Q: How does a binder grip a site that combines an exposed strand backbone, hydrophobic side chains and a helix bearing acidic residues? That is the problem this PqqD family protein poses for a nanobody.

Target: MMRPKRNPDVQTKMLPDGHVVIFSKQSDWAHTITPLAAIAWEFCDGEHSVDEIVSQVLAYSSDSTAAEIQPAICELLNDFAQGGLVSDTSA

Starting nanobody: QVQLQESGGGLVQAGGSLRLSCAASGRTFSTYDMGWFRQAPGKEREFVAAVSGSGGATYNADSVKGRFTISRDNAKNTVSLQMNSLKPEDTAVYYCAAAVRTTRLMRAWTYWGQGTQVTVSS

A: All structures and outcomes here are computed predictions, not measurements. Numbering runs sequentially along each chain rather than by an antibody scheme.

The binder's CDR3 loop lies along the strand, with L105, R107 and W109 making backbone hydrogen bonds to target T34, T32 and A30. Binder M106 sits among target H31, I33, L76, D79 and F80. In the binder's framework, F37 meets target F23 and A30, while F47 meets target L15 and V21. Each round edits the parent, the best binder so far.

Q: T110I changes a CDR3 threonine with no stable target contact. Does it lose or gain affinity?

A: It gains a great deal of predicted affinity and becomes the parent. I110 rests against target W29, probably offering the ring a better nonpolar partner. Binder R45 also gains contacts with target F23 and the D28 backbone, and binder K65 with target P16.

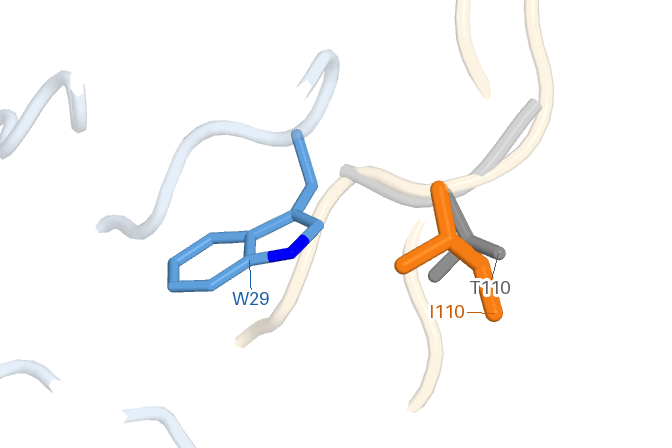
T110I near target W29, with the old side chain gray, the new one orange and the target blue. These views use one predicted model apiece and draw its polar contacts as dashes; some don't hold up in repeat predictions, and the text doesn't count them.

Q: In CDR3, T102 touches target D79, and A108 grazes target A30 and H31. Is T102L with A108R a poorer binder?

A: No, it is predicted to be better, and both edits carry forward. L102 keeps the D79 contact. R108 lies against target W29 and H31 and hydrogen-bonds to H31 and the D79 backbone. That reach may outweigh contacts lost by binder R45, K65 and T103, though the edits are not separated.

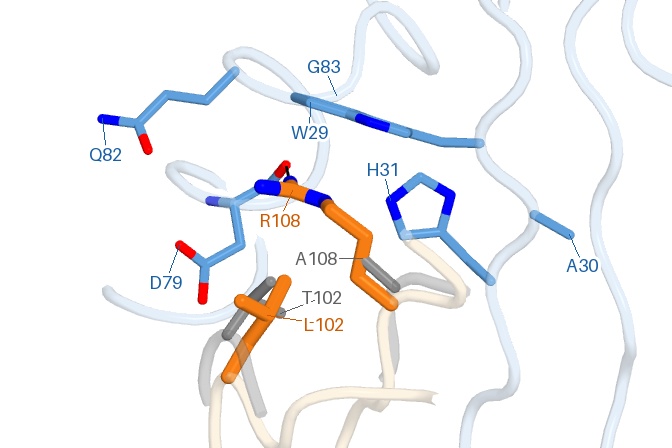
A108R and T102L beside target W29, H31 and D79.

Q: Does L102N, replacing the leucine against target D79, cost any binding?

A: Yes, predicted binding falls, so the parent stays. N102 has no lasting contact, binder T103 leaves target E75, and binder L105 leaves target T34. Leucine may help seat this stretch of loop.

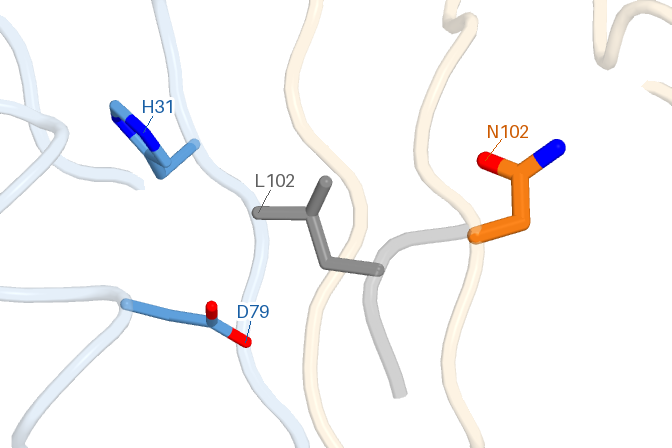
L102N near target H31 and D79.

Q: In CDR3, R104 brushes target T34, while W109 contacts target A30 and H31 and hydrogen-bonds to T32. Is R104K with W109F enhancing, neutral or detrimental?

A: Strongly detrimental, as modelled. K104 still only brushes T34. F109 keeps the backbone pairing and touches target A30 and T32, but lacks the indole NH to bond with T32. Binder R108 also loses its bond to target D79. The tryptophan edit seems the likelier cause, but is not isolated.

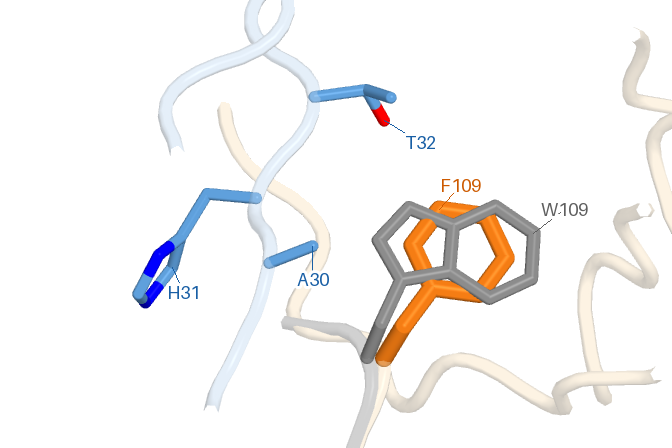
W109F beside target A30, H31 and T32.

Q: Binder R108 links target W29, H31 and D79, and W109 holds target A30 through T32. Does R108K with W109I lose or gain affinity?

A: It loses heavily in the prediction. No reliable binding arrangement emerges, so contacts cannot explain the result.

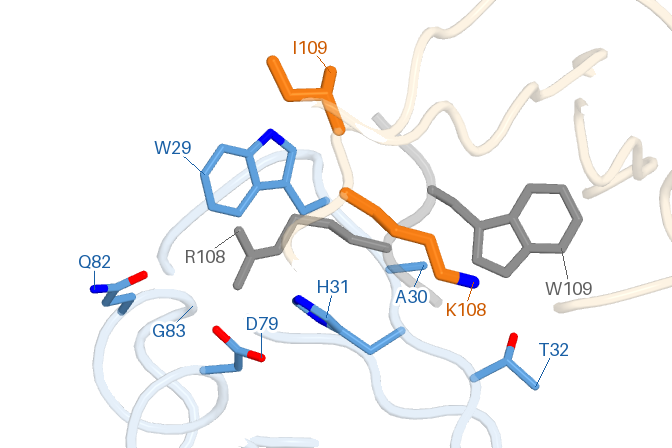
R108K and W109I laid onto the parent's pose, near target W29, H31, T32 and D79.

Q: T31I changes a CDR1 residue with no stable contact, and R108E replaces the arginine bonded to target H31 and D79. Is this a poorer binder?

A: Yes, it is predicted to be far poorer. Binder I31 remains unengaged, and E108 touches only target H31. Binder L102, I110 and W112 lose contacts too. A carboxylate cannot donate arginine's hydrogen bonds and may be repelled by target D79.

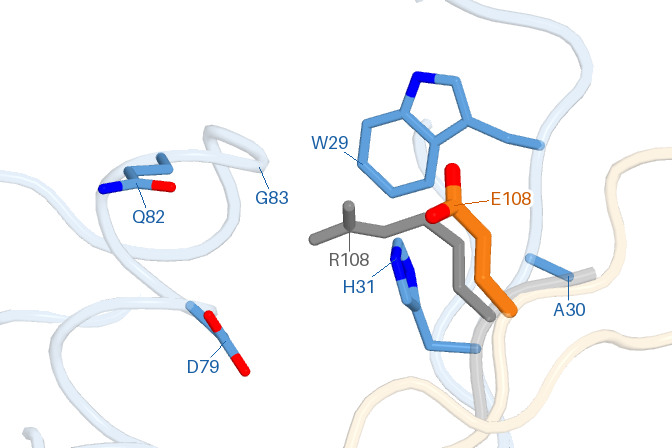
R108E near target W29, H31 and D79.

Q: Binder T103, in CDR3, touches target E75, and R108 reaches from the target's strand to its helix. Does T103V with R108L cost anything?

A: Yes, much of the predicted binding. Both edits remove hydrogen-bonding groups, but the variant's placement is too uncertain to show a cause.

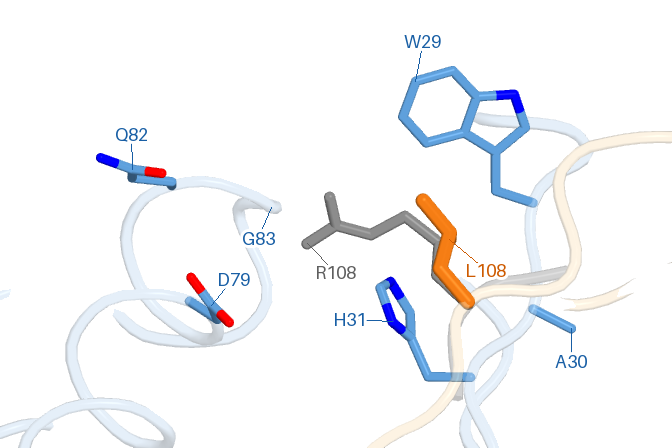
R108L near target W29, H31 and D79.

Q: Binder L102 touches target D79, and L105 nestles among target T34, L36, A72 and L76. How would you classify L102H with L105P?

A: As very detrimental to computed affinity. H102 and binder T103 gain hydrogen bonds to target D79. P105 keeps the backbone bond and touches target T34 and A37, but gives up L36, A72 and L76. Losing that nonpolar cover plausibly outweighs the new bonds.

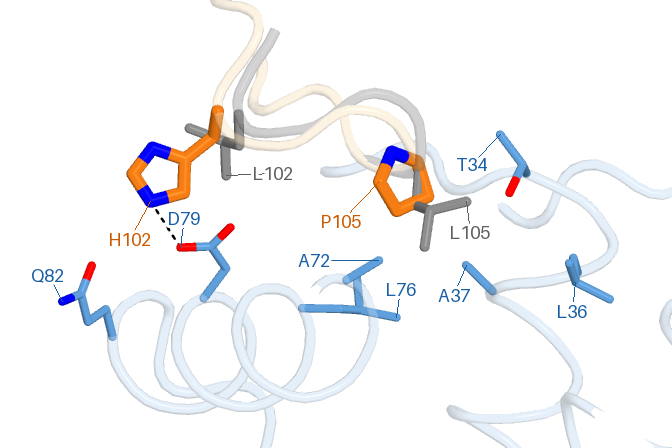
L105P and L102H with target T34, L36, A37, A72, L76 and D79.

Q: Does I110R, replacing the isoleucine against target W29, lose or gain affinity?

A: It loses predicted affinity. R110 finds no steady partner. Although binder Y59 picks up target D17, binder R45 and L102 lose contacts and R108 loses its D79 bond. A flexible, charged side chain seems less suited to this spot.

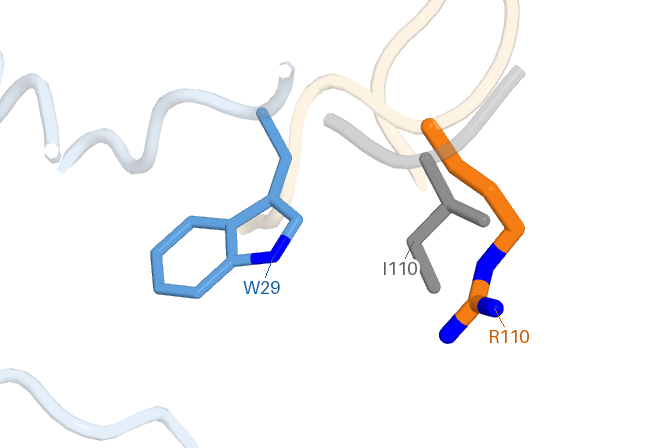
I110R beside target W29.

Q: L105Y replaces the leucine among target T34, L36, A72 and L76, and R108L the arginine bonded to target H31 and D79. Is the pair a poorer binder?

A: Yes, much poorer by prediction. Y105 keeps the backbone bond, but its side chain trades target T34 and A72 for E75. L108 touches target W29 and H31 without hydrogen bonds, and contacts shift elsewhere. Tyrosine's bulk, the missing bonds or both could be responsible.

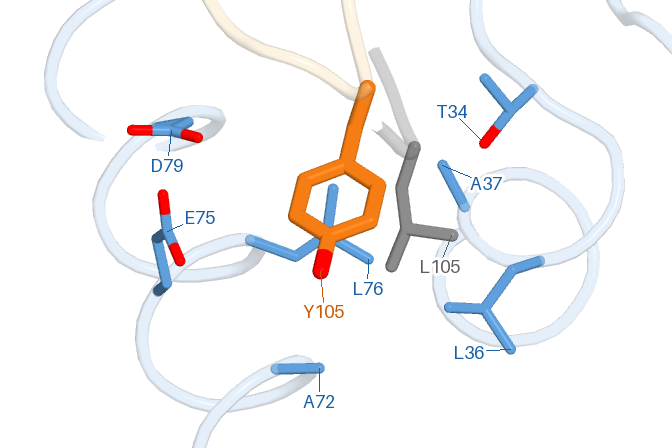
L105Y among target T34, L36, A72, E75 and L76.

Q: A99 in CDR3 has no stable contact, whereas R108 engages target W29, H31 and D79. Does A99D with R108F cost binding?

A: Yes, a large loss is predicted. With no trustworthy pose, the structural reason remains unknown.

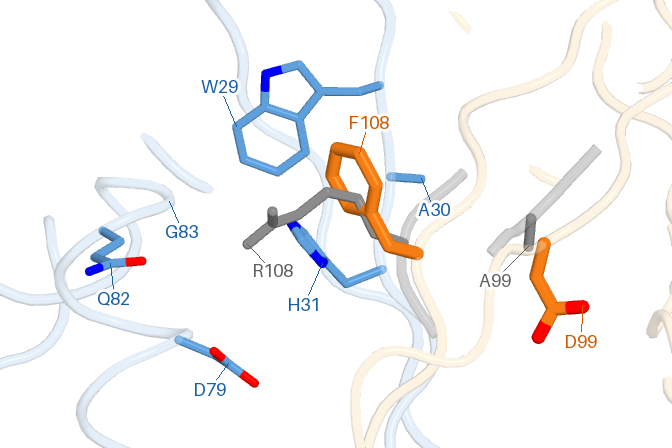
R108F and A99D, shown with target W29, H31 and D79.

Q: I110V shortens the side chain touching target W29. Is it enhancing, neutral or detrimental?

A: Detrimental in the prediction. V110 no longer holds W29 steadily, suggesting that reach matters as well as nonpolar character.

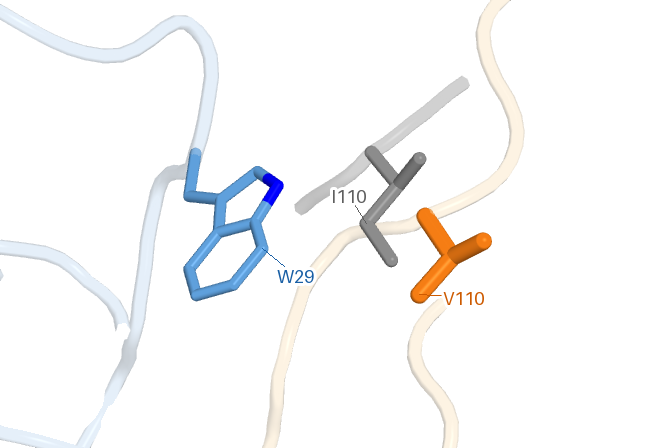
I110V beside target W29.

Q: Binder T103 touches target E75, and R107 meets target T32 only through a backbone bond. Does T103S with R107I lose or gain affinity?

A: It gains predicted affinity and becomes the parent. S103 only skims target E75 and D79. I107 keeps the backbone bond and adds packing against T32. Its branched side chain suits a strand and may explain the gain, though either edit could contribute.

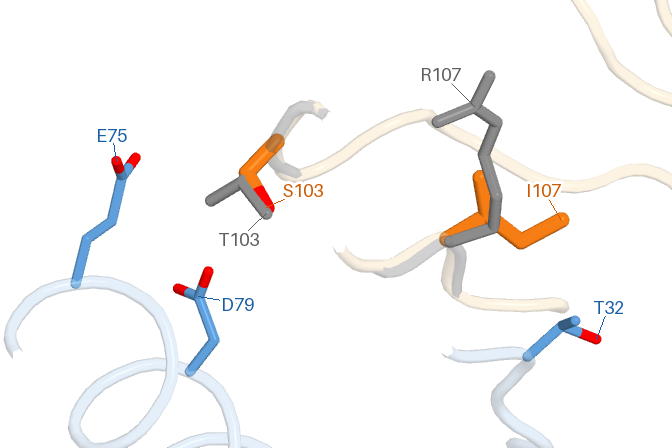
R107I and T103S with target T32, E75 and D79.

Q: Binder R108 bonds to target H31 and D79, and both it and I110 touch target W29. Is R108T with I110A a poorer binder?

A: Yes, it is modelled as poorer. T108 retains the W29 and H31 interactions but misses D79, while A110 scarcely reaches W29. Both side chains are probably too short.

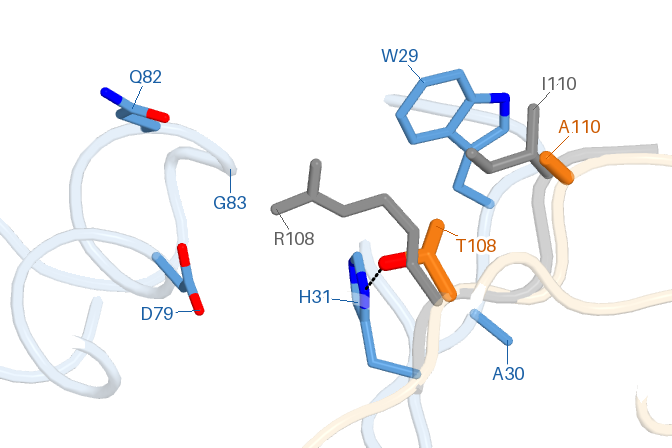
R108T and I110A near target W29, H31 and D79.

Q: Does R108F with W109E cost anything, given that the old pair contacts target W29 through T32, plus D79?

A: Yes, predicted binding drops sharply. Both side chains lose their hydrogen-bond donors, but there is no dependable pose to support that explanation.

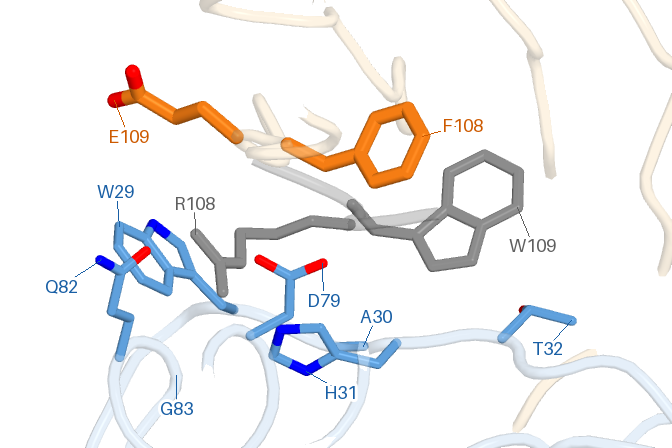
R108F and W109E laid onto the parent's pose, near target W29, H31, T32 and D79.

Q: Binder S103 lightly touches target E75 and D79. How would you classify S103R?

A: As detrimental to predicted affinity. R103 lies against target E75 and forms a salt bridge with it, so the contacts do not explain the loss. An exposed ion pair may not repay the cost of shedding water and ordering a long side chain.

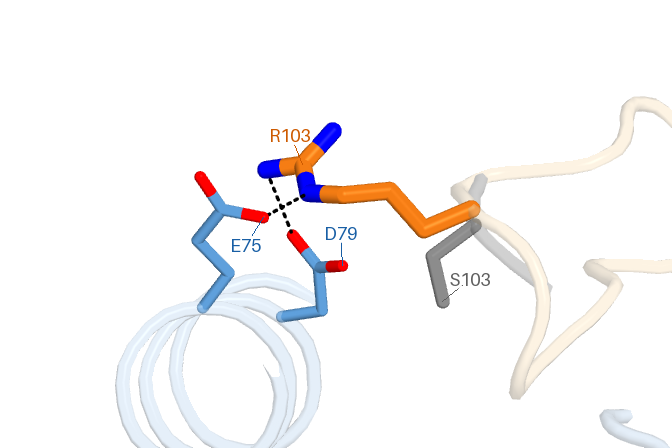
S103R near target E75 and D79.

Q: M106 in CDR3 sits among target H31, I33, L76 and F80, and R108 bonds to target H31 and D79. Does M106L with R108F lose or gain affinity?

A: It is expected to lose a great deal, and cannot be placed with confidence. Every variant carrying R108F has fared similarly, so this says little about M106L itself.

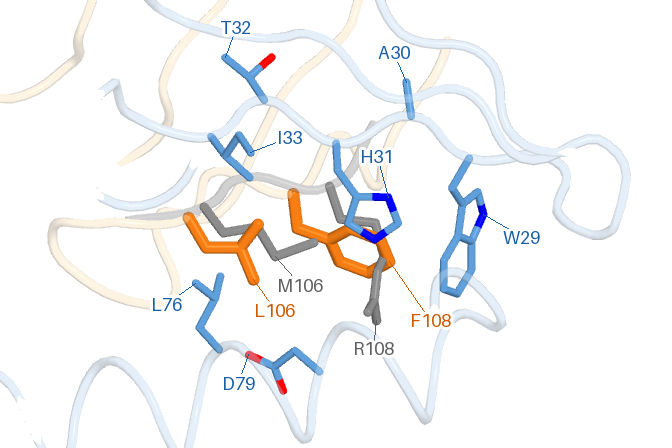
M106L and R108F with target W29, H31, I33, L76 and D79.

Q: R108T alone replaces the arginine contacting target W29, H31 and D79. Is it a poorer binder?

A: Yes, a poorer one is predicted. T108 still touches both rings and hydrogen-bonds to H31, but the bond to the D79 backbone is gone. This isolated edit suggests that arginine's reach to the helix matters.

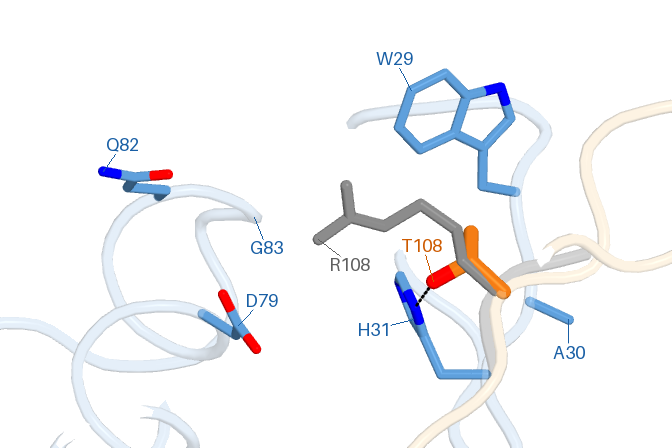
R108T near target W29, H31 and D79.

Q: Which design comes out best overall?

A: The one carrying T102L, T103S, R107I, A108R and T110I. It is predicted to bind far better than the start, with a confidently modelled interface.

Final nanobody: QVQLQESGGGLVQAGGSLRLSCAASGRTFSTYDMGWFRQAPGKEREFVAAVSGSGGATYNADSVKGRFTISRDNAKNTVSLQMNSLKPEDTAVYYCAAAVRLSRLMIRWIYWGQGTQVTVSS

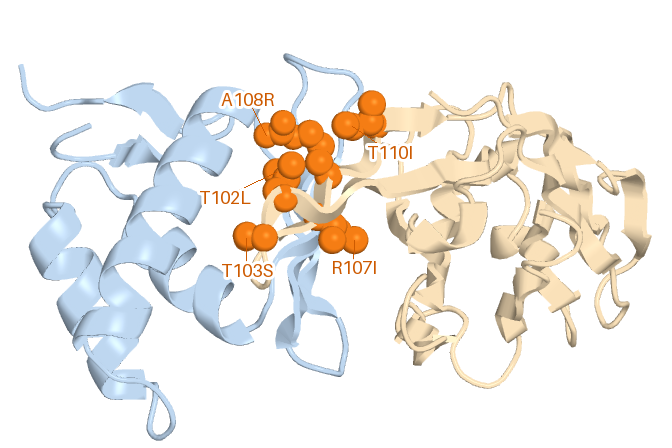
The final complex, with the target pale blue, the binder pale orange and the changed side chains as orange spheres.

Q: What does this target want from a binder?

A: The predictions favor a CDR3 whose backbone pairs with target A30, T32 and T34, while framework F37 and F47 cover nearby nonpolar residues. Single edits support leucine at binder 102 against target D79, arginine at 108 linking target H31 to the D79 backbone, and isoleucine at 110 against target W29.

Evidence from paired edits is less direct. It favors binder L105 against the target's helices, I107 over target T32, and W109 with its hydrogen-bonding ring. Binder M106 is well enclosed but never tested alone, and a small serine suffices at 103.

The predictions argue against shortening or charging binder 110, putting asparagine at 102, or removing the long hydrogen-bond donor at 108. They also disfavor arginine at 103, even though it gains a salt bridge.